The surface this nanobody covers is a mostly greasy patch with charges set around its edge. The patch belongs to the FKBP-type PPIase domain of trigger factor from Thermus thermophilus, a chaperone that helps new proteins fold. What does a binder need in order to sit well here? Every structure and every outcome below comes from computation, not from an experiment, and whether any of these designs really binds is unknown.

The target domain: KDHLFVRTEEGAEFPIDLAKALPHVREALLGKKAGDVVMVPVLNDKGEKVREVRTEVLEVKTLKLP

The starting nanobody: EVQLQASGGGFVQPGGSLRLSCAASGYTLSTITVGWFRQAPGKEREFVSAITSRRGDNTYYADSVKGRFTISRDNSKNTVYLQMNSLRAEDTATYYCAPDLSSRGTSSLGEYAYWGQGTQVTVSS

Backbone model:
């Protein structure tokens, strides 16, 4: 299970646990590795894509299971 | 642990107050726009409030909470707070915080990256 540490085009940096990500965010980031630039879709309440956010994957960390 | 963690929930009487916290360990919140959402059993998750980080300290509120709830940021404690006053039975819900992908502070659920664990707020009636 992977946590991706990302930087968005607005400069926000935070981790995303792919298991807890919204489905459209997970689908965009699944399989990506450090250095990849991903256009992550943003959806409205009807589920329609209204924009994309340019997102750089800074790190990929594997979650250690108990 | 790595995701934003909401805390501070509890049981209160109508008219009471609670302050919720949204905190992170291992990275700073100062660059992150944070949104609060809530979900009662059997209902859709709904927007409560958001605070931006990079375009000034803009705050946004759902109409149902305006005048009663106040969102704030304390960067020295790496925490965003939601002060909830004049609580009502209909405020009973699990409350969640999450980072905003586009940093716009909108009410759209699809703009936020993930859902972490929430904190339960119960207003007895």
């Amino acid at each position: 299970k992977d946590h991706l540490f990302v930087r968005t085009e607005e400069g926000a940096e935070f981790p995303i646990d792919l298991a807890k990500a919204l489905p459209h965010v997970r689908e965009a980031l699944l399989g990506k590795k450090a250095g990849d630039v991903v256009m992550v879709p943003v959806l409205n309440d009807k589920g329609e894509k209204v924009r994309e956010v340019r997102t750089e994957v800074l790190e990929v960390k594997t979650l250690k299971l108990p | 642990e790595v995701q934003l963690q909401a805390s501070g929930g509890g049981f209160v009487q109508p008219g009471g107050s609670l302050r919720l916290s949204c905190a992170a360990s291992g990275y700073t919140l100062s660059t992150i726009t944070v949104g609060w959402f809530r979900q009662a059993p059997g209902k859709e998750r709904e927007f409560v409030s958001a605070i931006t980080s990079r375009r000034g300290d803009n705050t946004y509120y759902a109409d149902s909470v305006k005048g009663r709830f106040t969102i704030s940021r304390d960067n020295s404690k790496n925490t965003v707070y939601l002060q909830m006053n004049s609580l009502r039975a209909e405020d009973t819900a699990t409350y969640y915080c999450a980072p905003d992908l586009s940093s716009r502070g909108t009410s759209s659920l699809g703009e936020y990256a993930y859902w972490g664990q929430g904190t339960q707020v119960t207003v007895s009636s």

Residues are counted straight along each chain, not by an antibody numbering scheme. On the target, F5, F14, P15 and I16 offer hydrophobic surface, as do L22, V42 and L43. E10 brings a negative charge and R51 a positive one. The starting binder reaches F14 with Y27 and I32 from CDR1 and with P99 and A113 from CDR3. Its CDR2 arginines, R54 and R55, both engage E10, and a run of backbone hydrogen bonds ties CDR3 to the target. In each round, replacements are made in the working design, the best one so far, and kept only if the prediction improves.

## Round 1: positions 103 and 108

Do S103G and S108H, both in CDR3, make this binder a weaker binder of the target? No, a stronger one is predicted, and both replacements are carried forward. S103 rests against the target's E10, and G103 hardly meets it. S108 only brushes L43, N44 and D45, whereas H108 sits firmly against N44. The larger histidine surface may help, but the two changes arrive together, so neither can claim the gain.

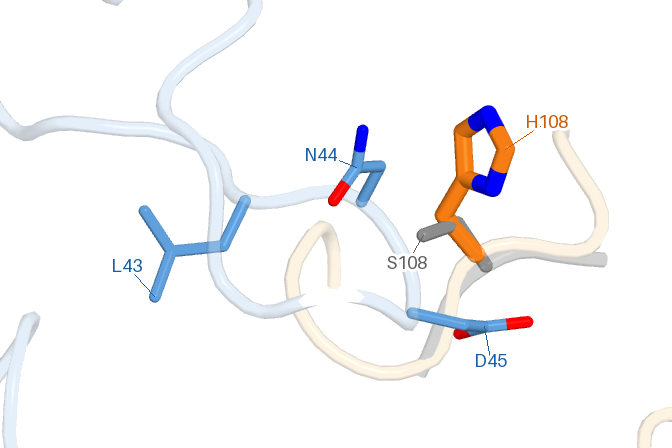
S108H in close-up, with the old side chain in gray, the new one in orange and the target's L43, N44 and D45 in blue. These views use one predicted model apiece and draw its polar contacts as dashes; a bond that most other predictions lack is treated as absent in the text.

## Round 2: positions 27 and 102

Do Y27L in CDR1 and S102A in CDR3 improve binding, or are they a liability? They are a liability, and a large one by prediction; the working design stays. Y27 lies against the target's F5, F14 and P15, while S102 makes only light contact with E10, R51 and V53. The variant's placement is not predicted with confidence, so its new contacts can't be read. Leucine is greasy but has no aromatic ring, which may matter beside two phenylalanines.

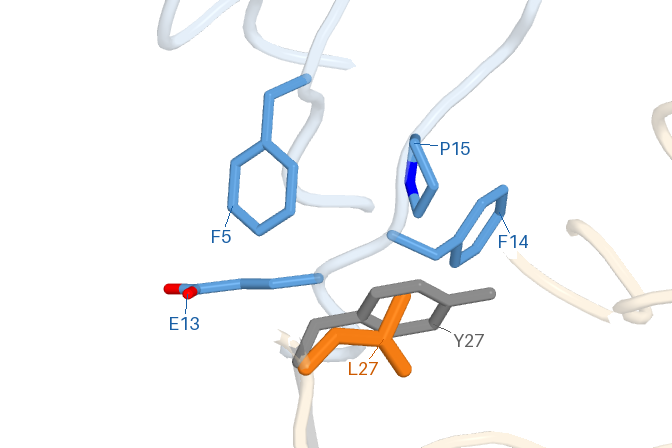
Y27L in close-up, with the target's F5, E13, F14 and P15.

## Round 3: positions 103, 110, 111 and 113

Could G103H, G110Q, E111Y and A113Q, all in CDR3, cost the binder some of its grip on the target? Yes, the grip is predicted to loosen greatly, and none is kept. In the working design, the backbones of G110 and A113 hydrogen-bond to the target, G110 to H24 and L43, A113 to L22. E111 packs against V42 and pairs with the positive R51; G103 barely meets E10. The model finds no reliable arrangement for the variant. Three bulkier side chains and a lost negative charge are plausible causes, but they can't be separated.

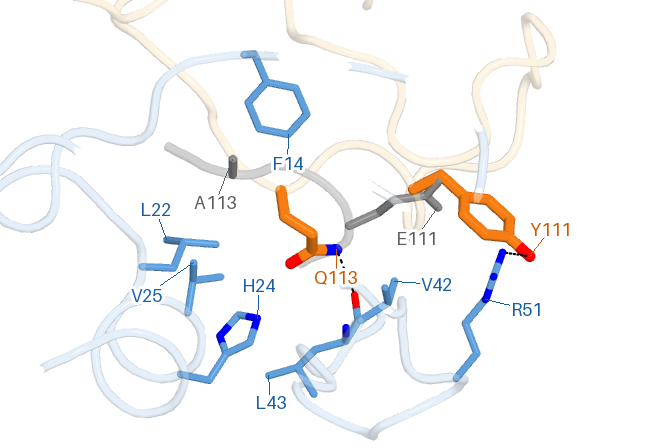
A113Q and E111Y in close-up, with the target's F14, L22, H24, V25, V42, L43 and R51.

## Round 4: positions 103, 104, 108 and 110

Do G103N, R104Y, H108Y and G110H make this binder a weaker binder of the target? Yes, far weaker in the computed ranking, so the working design stands. All four sit in CDR3. R104 lies along the target's R51 despite their like charges, H108 packs against N44, and G110 again supplies backbone bonds to H24 and L43. The variant's pose is too uncertain to show which contacts survive. A side chain at 110 may crowd a place that suits glycine, though three other changes share the blame.

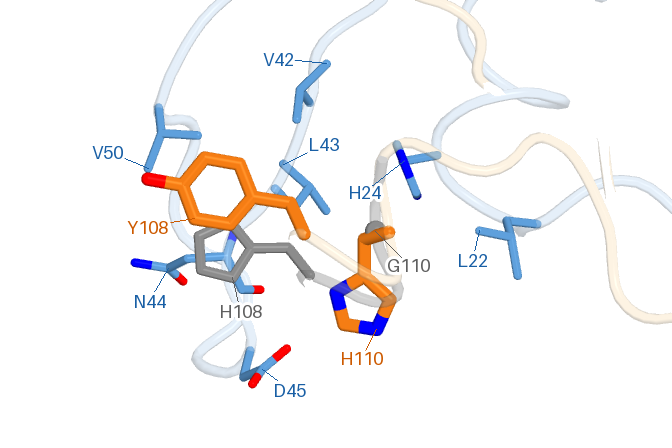
G110H and H108Y in close-up, with the target's L22, H24, V42, L43, N44, D45 and V50.

## Round 5: positions 27, 32, 33 and 54

Do Y27D, I32N and T33S in CDR1, with R54K in CDR2, improve binding, or are they a liability? The prediction calls them a severe liability, and they are dropped. Y27 and I32 both cover the target's F14, and T33 has no steady contact. The side chain of R54 hydrogen-bonds to the backbone of E10 and G11. No dependable pose emerges for the variant. Aspartate and asparagine are polar where the target is greasy, a likely part of the trouble.

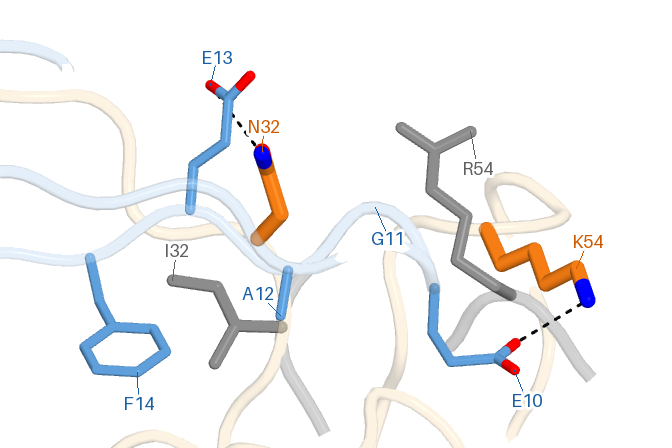
I32N and R54K in close-up, with the target's E10, G11, A12, E13 and F14.

## Round 6: positions 27 and 32

Could Y27F and I32E, both in CDR1, cost the binder some of its grip on the target? Yes, a great deal of it, by prediction, and the working design is unchanged. Y27F is the gentler swap: it keeps the ring that faces F5, F14 and P15 and gives up only the hydroxyl. I32E puts a charge where isoleucine meets F14. The new contacts remain unresolved. The buried charge is the easier suspect, but this pair alone can't clear phenylalanine.

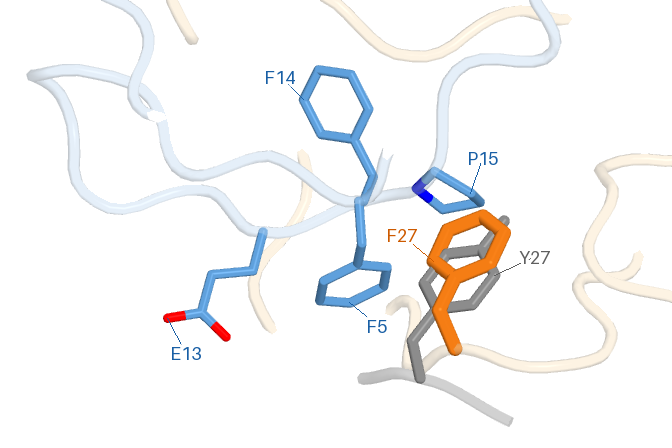
Y27F in close-up, with the target's F5, E13, F14 and P15.

## Round 7: positions 27 and 113

Do Y27V in CDR1 and A113Y in CDR3 make this binder a weaker binder of the target? Yes, much weaker, the model expects, and neither is carried forward. Y27 gives up its aromatic ring beside F5, F14 and P15. A113, a small residue, packs on the target's I16 while its backbone pairs with that of L22. The variant can't be placed with confidence. Tyrosine may simply be too large for alanine's spot, but the loss at 27 comes with it.

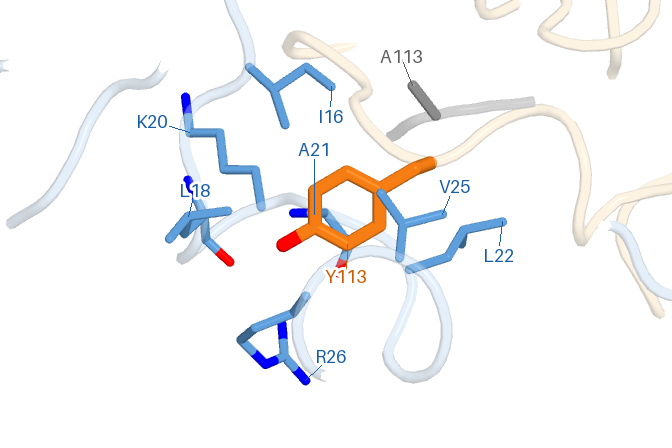
A113Y laid onto the earlier design's pose, with the target's I16, L18, K20, A21, L22, V25 and R26.

## Round 8: positions 54, 55, 101 and 110

Do R54K and R55K in CDR2, with L101T and G110L in CDR3, improve binding, or are they a liability? They are a heavy liability in the prediction, and the working design holds. Both lysines keep the positive charge near the target's E10, where R55 forms a salt bridge and R54 reaches the backbone. L101 lightly touches a ring of mostly hydrophobic residues, among them F14, V25 and V42. With no trustworthy pose to read, the lysines can't be judged apart from the polar T101 and the bulky L110.

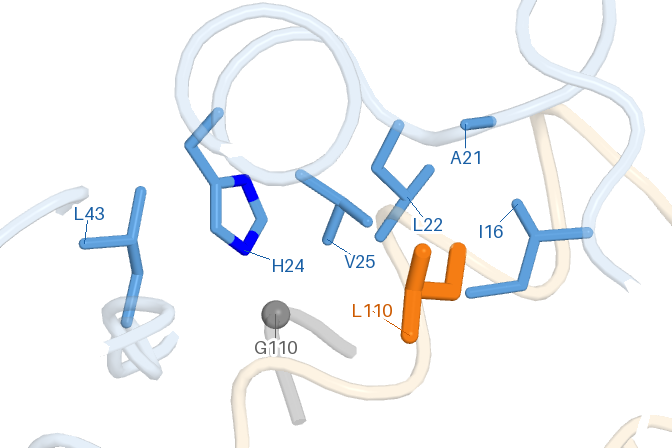
G110L laid onto the earlier design's pose, with the target's I16, A21, L22, H24, V25 and L43.

## Round 9: positions 54, 101, 110 and 111

Could R54S in CDR2, with L101F, G110E and E111V in CDR3, cost the binder some of its grip on the target? Yes, the predicted grip loosens sharply, and all four are set aside. S54 is too short to stand in for an arginine that reaches E10 and G11. V111 can't pair with the target's R51 as E111 does, and E110 replaces the glycine between H24 and L43. The variant's own contacts stay unclear. Losing the arginine's reach is one reasonable explanation among several.

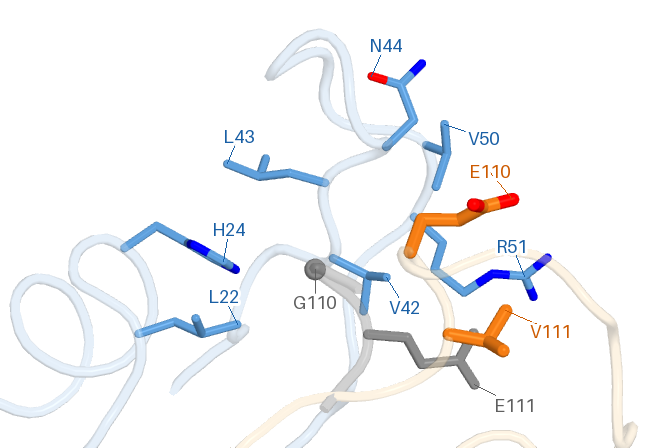
G110E and E111V in close-up, with the target's L22, H24, V42, L43, N44, V50 and R51.

## Round 10: positions 99 and 104

Do P99W and R104E, both in CDR3, make this binder a weaker binder of the target? Yes, far weaker by prediction, so the working design remains. This one may surprise the room. R104 sits beside the target's R51, like charge against like, and glutamate would seem the better partner. P99, meanwhile, packs neatly on F14, and tryptophan is far larger. No confident placement is available, so the contacts don't explain the result or say which replacement does the harm.

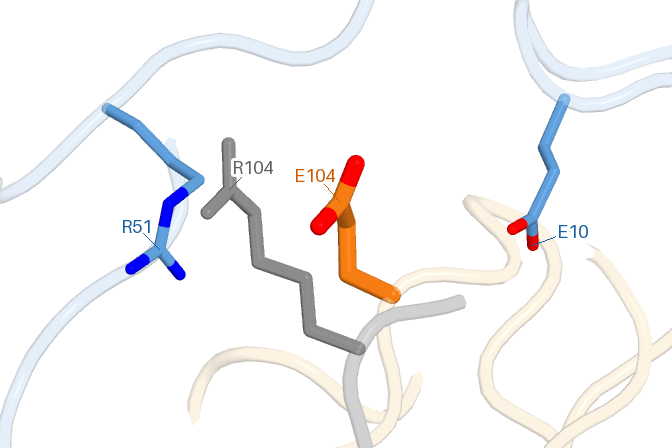
R104E laid onto the earlier design's pose, with the target's E10 and R51.

## Round 11: positions 28, 32, 54 and 103

Do T28K and I32V in CDR1, R54T in CDR2 and G103H in CDR3 improve binding, or are they a liability? A liability again, the model predicts, and a large one; nothing is kept. T28 only grazes the target's E13, and G103 only grazes E10. I32V is mild, trimming a greasy side chain that meets F14. R54T removes both the positive charge and the length that serve E10 and G11, which may weigh most. The uncertain pose leaves that as a guess.

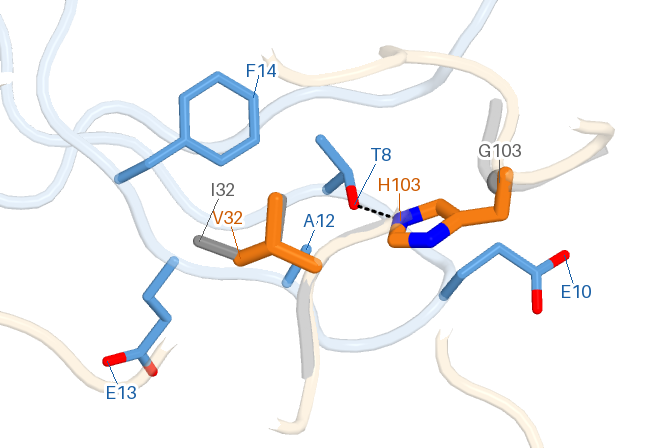
I32V and G103H in close-up, with the target's T8, E10, A12, E13 and F14.

## Round 12: positions 109 and 111

Could L109F and E111A, both in CDR3, cost the binder some of its grip on the target? No, the grip is predicted to tighten, and both join the working design. F109 now packs on the target's L22 and keeps the backbone bond to D45 that L109 has. A111 gives up the salt bridge with R51 and most of the contact with V42. Elsewhere, L101 settles against F14 and V25, while W115 leaves L22. The added aromatic surface may outweigh the lost charge pair, though the two replacements are never tested apart.

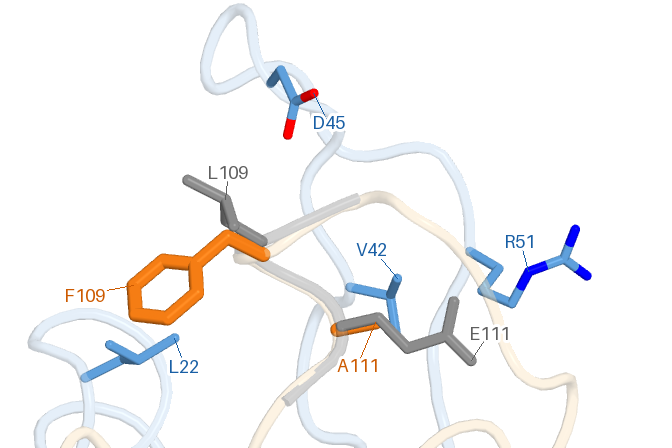
L109F and E111A in close-up, with the target's L22, V42, D45 and R51.

## Round 13: positions 54 and 104

Do R54Y in CDR2 and R104Y in CDR3 make this binder a weaker binder of the target? Yes, much weaker in the computed ranking, and the working design stays. This time the contacts can be read. Y54 only skims the target's E10 and loses the hydrogen bonds R54 makes, and the neighboring R55 drops its salt bridge with E10. Y104 still packs on R51, and W115 regains L22. The weakened hold on the negative E10 is the likeliest cost.

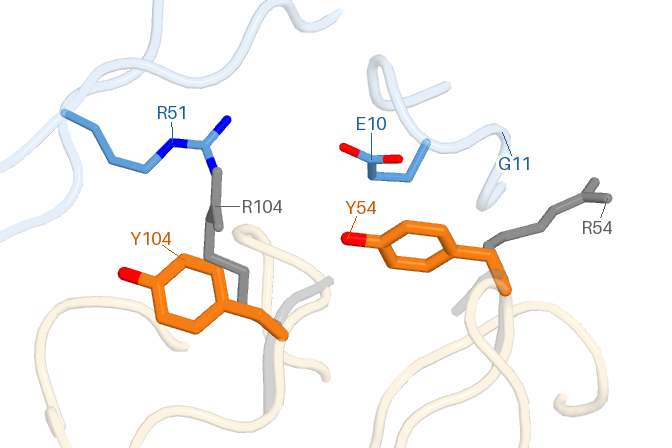
R54Y and R104Y in close-up, with the target's E10, G11 and R51.

## Round 14: positions 31, 32, 55 and 110

Do T31R and I32T in CDR1, R55T in CDR2 and G110F in CDR3 improve binding, or are they a liability? They are predicted to be a serious liability, and none goes forward. R31 gains a hydrogen bond to the backbone of the target's G11. Against that, T32 barely meets F14, T55 has no steady contact in place of the salt bridge with E10, and F110 loses the backbone pairing with L43. F110 does pack on H24, L43 and D45. Extra contact, it seems, doesn't repay lost charge pairing and backbone bonds.

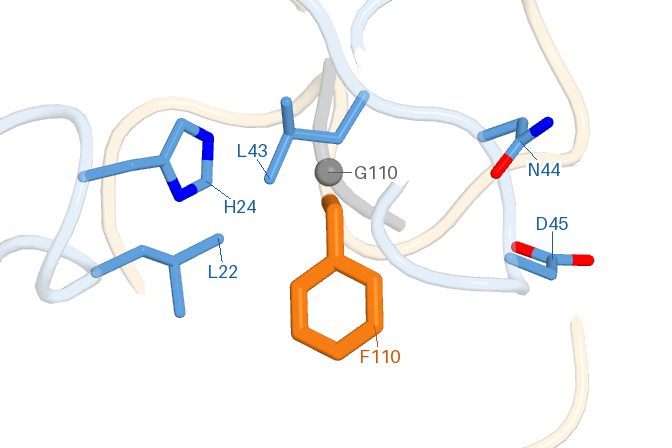
G110F in close-up, with the target's L22, H24, L43, N44 and D45.

## Round 15: positions 102, 108, 110 and 112

Could S102N, H108Q, G110S and Y112I, all in CDR3, cost the binder some of its grip on the target? Yes, a large share of it, by prediction, so the working design is untouched. S102 lightly meets E10, V42, R51 and V53; Y112 lightly meets L22 and V25. H108 packs on N44, and G110 holds H24 and L43 through its backbone. The new arrangement isn't predicted reliably. Even serine, the smallest side chain tried at 110, comes with a loss, though in company that could explain it.

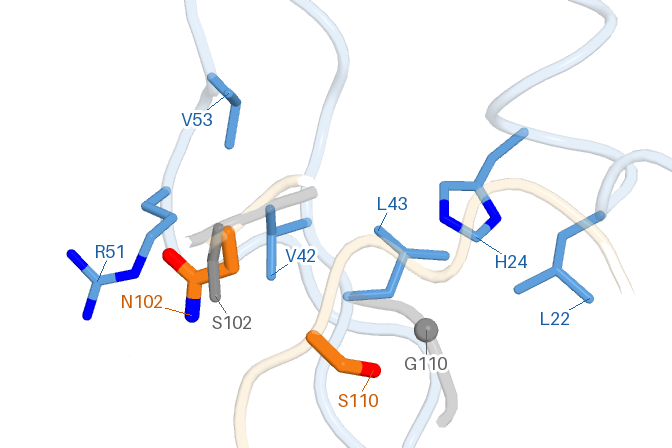
G110S and S102N laid onto the earlier design's pose, with the target's L22, H24, V42, L43, R51 and V53.

## Round 16: positions 27 and 31

Do Y27F and T31W, both in CDR1, make this binder a weaker binder of the target? Yes, far weaker, the model predicts, and both are dropped. F27 still packs on the target's F14 and P15 but no longer on F5. W31, for all its size, only grazes A12. Framework contacts slip too: V2 leaves H3, and Q3 leaves D17. Y114 gains I16 and W115 gains L22, without rescuing the ranking. Tyrosine's hydroxyl may help at 27, but tryptophan clouds the comparison.

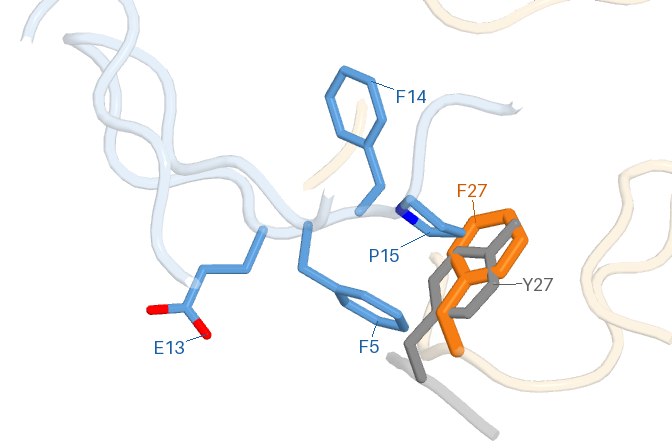
Y27F in close-up, with the target's F5, E13, F14 and P15.

## Round 17: positions 55 and 101

Do R55N in CDR2 and L101V in CDR3 improve binding, or are they a liability? They are a large liability by prediction, and the working design stands. N55 is uncharged and makes no steady contact, so the salt bridge with the target's E10 disappears, and R54's hydrogen bond to E10 goes with it. V101 trades F14 and V25 for V53. Q3 and W115 also lose hydrogen bonds. The missing charge pair offers a sensible reason, with the shorter valine possibly adding to it.

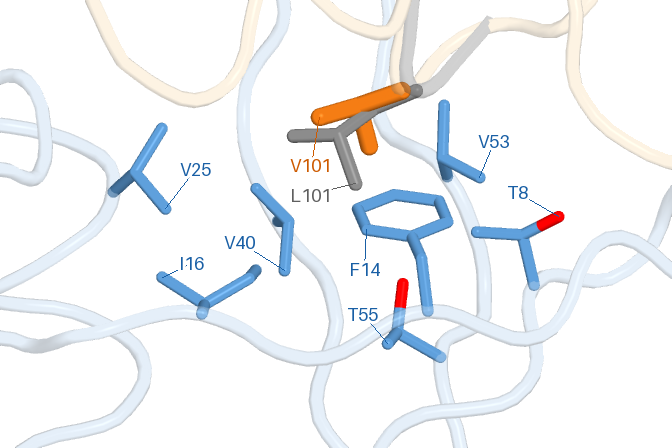
L101V in close-up, with the target's T8, F14, I16, V25, V40, V53 and T55.

## Round 18: positions 55, 101, 103 and 109

Could R55L in CDR2, with L101V, G103N and F109L in CDR3, cost the binder some of its grip on the target? Yes, the grip is predicted to loosen, plainly but less drastically than in the round before, and the working design is kept. N103 hydrogen-bonds to the backbone of the target's E9 and packs on A12, while R104 gains a salt bridge with E9. But L55 can't pair with E10, and L109 no longer packs on L22. New contacts may soften the loss without covering it.

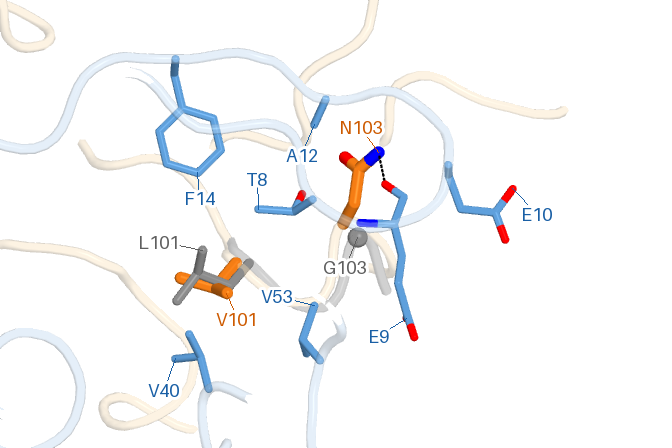
L101V and G103N in close-up, with the target's T8, E9, E10, A12, F14, V40 and V53.

## Round 19: positions 28, 100, 102 and 108

Do T28S in CDR1 and D100E, S102T and H108S in CDR3 make this binder a weaker binder of the target? No, a stronger one is predicted, and all four are carried forward. T102 packs on the target's V42, R51 and V53, which S102 only brushes; threonine's extra methyl may be what fills in. T31 gains a hydrogen bond to the backbone of E13. E100 still has no steady contact, S28 still grazes E13, and S108 returns to a light touch on N44. L101 loses F14 and V25, so the gain isn't free, nor can it be credited to one change.

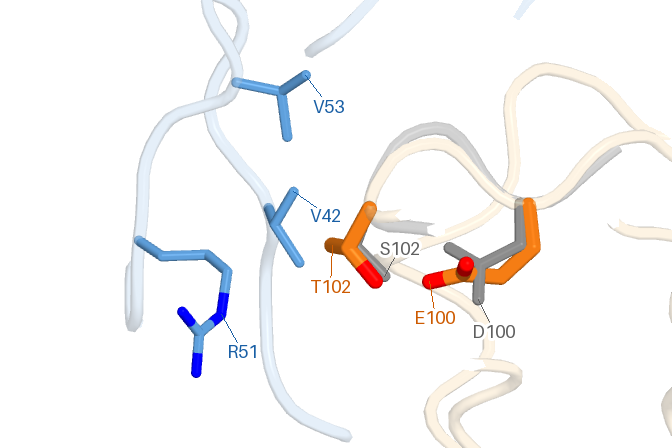
S102T and D100E in close-up, with the target's V42, R51 and V53.

## Where the working design ends up

The last working design is the best overall, predicted to bind far more strongly than the starting one. It differs by T28S, D100E, S102T, S103G, L109F and E111A; position 108 is serine again.

The best design: EVQLQASGGGFVQPGGSLRLSCAASGYSLSTITVGWFRQAPGKEREFVSAITSRRGDNTYYADSVKGRFTISRDNSKNTVYLQMNSLRAEDTATYYCAPELTGRGTSSFGAYAYWGQGTQVTVSS

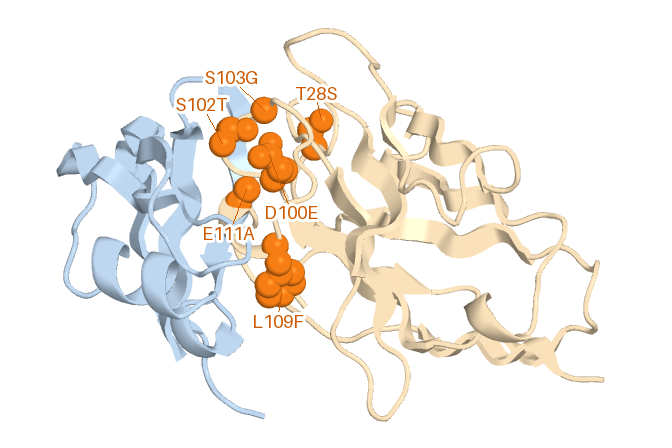
The whole complex, with the target in pale blue, the binder in pale orange and the side chains that differ from the start as orange spheres.

## What this target wants

What do the predictions favor, then? For the target's F5, F14 and P15, they favor a tyrosine at binder position 27 and a greasy isoleucine at 32. Leucine, valine, aspartate and phenylalanine all fail at 27, though always alongside other changes. For the negative E10, they favor arginines at 54 and 55. Uncharged substitutes accompany losses at both positions, and lysine does too, but it is never tested alone.

In CDR3, small residues look best where the backbone does the work: glycine at 110, facing H24 and L43, and alanine at 113, beside I16 and L22. Every side chain tried at 110 comes with a large predicted loss. Phenylalanine at 109 suits L22, and threonine at 102 suits V42, R51 and V53. Leucine at 101 and arginine at 104 are best left alone, even though the latter faces R51. Position 108 is more forgiving, since both histidine and serine appear in improved designs.

What should be avoided? Polar or charged groups against F14, the loss of positive charge near E10, and bulk at 110 or 113. Because replacements nearly always travel together, these are leanings, and single changes would test them best.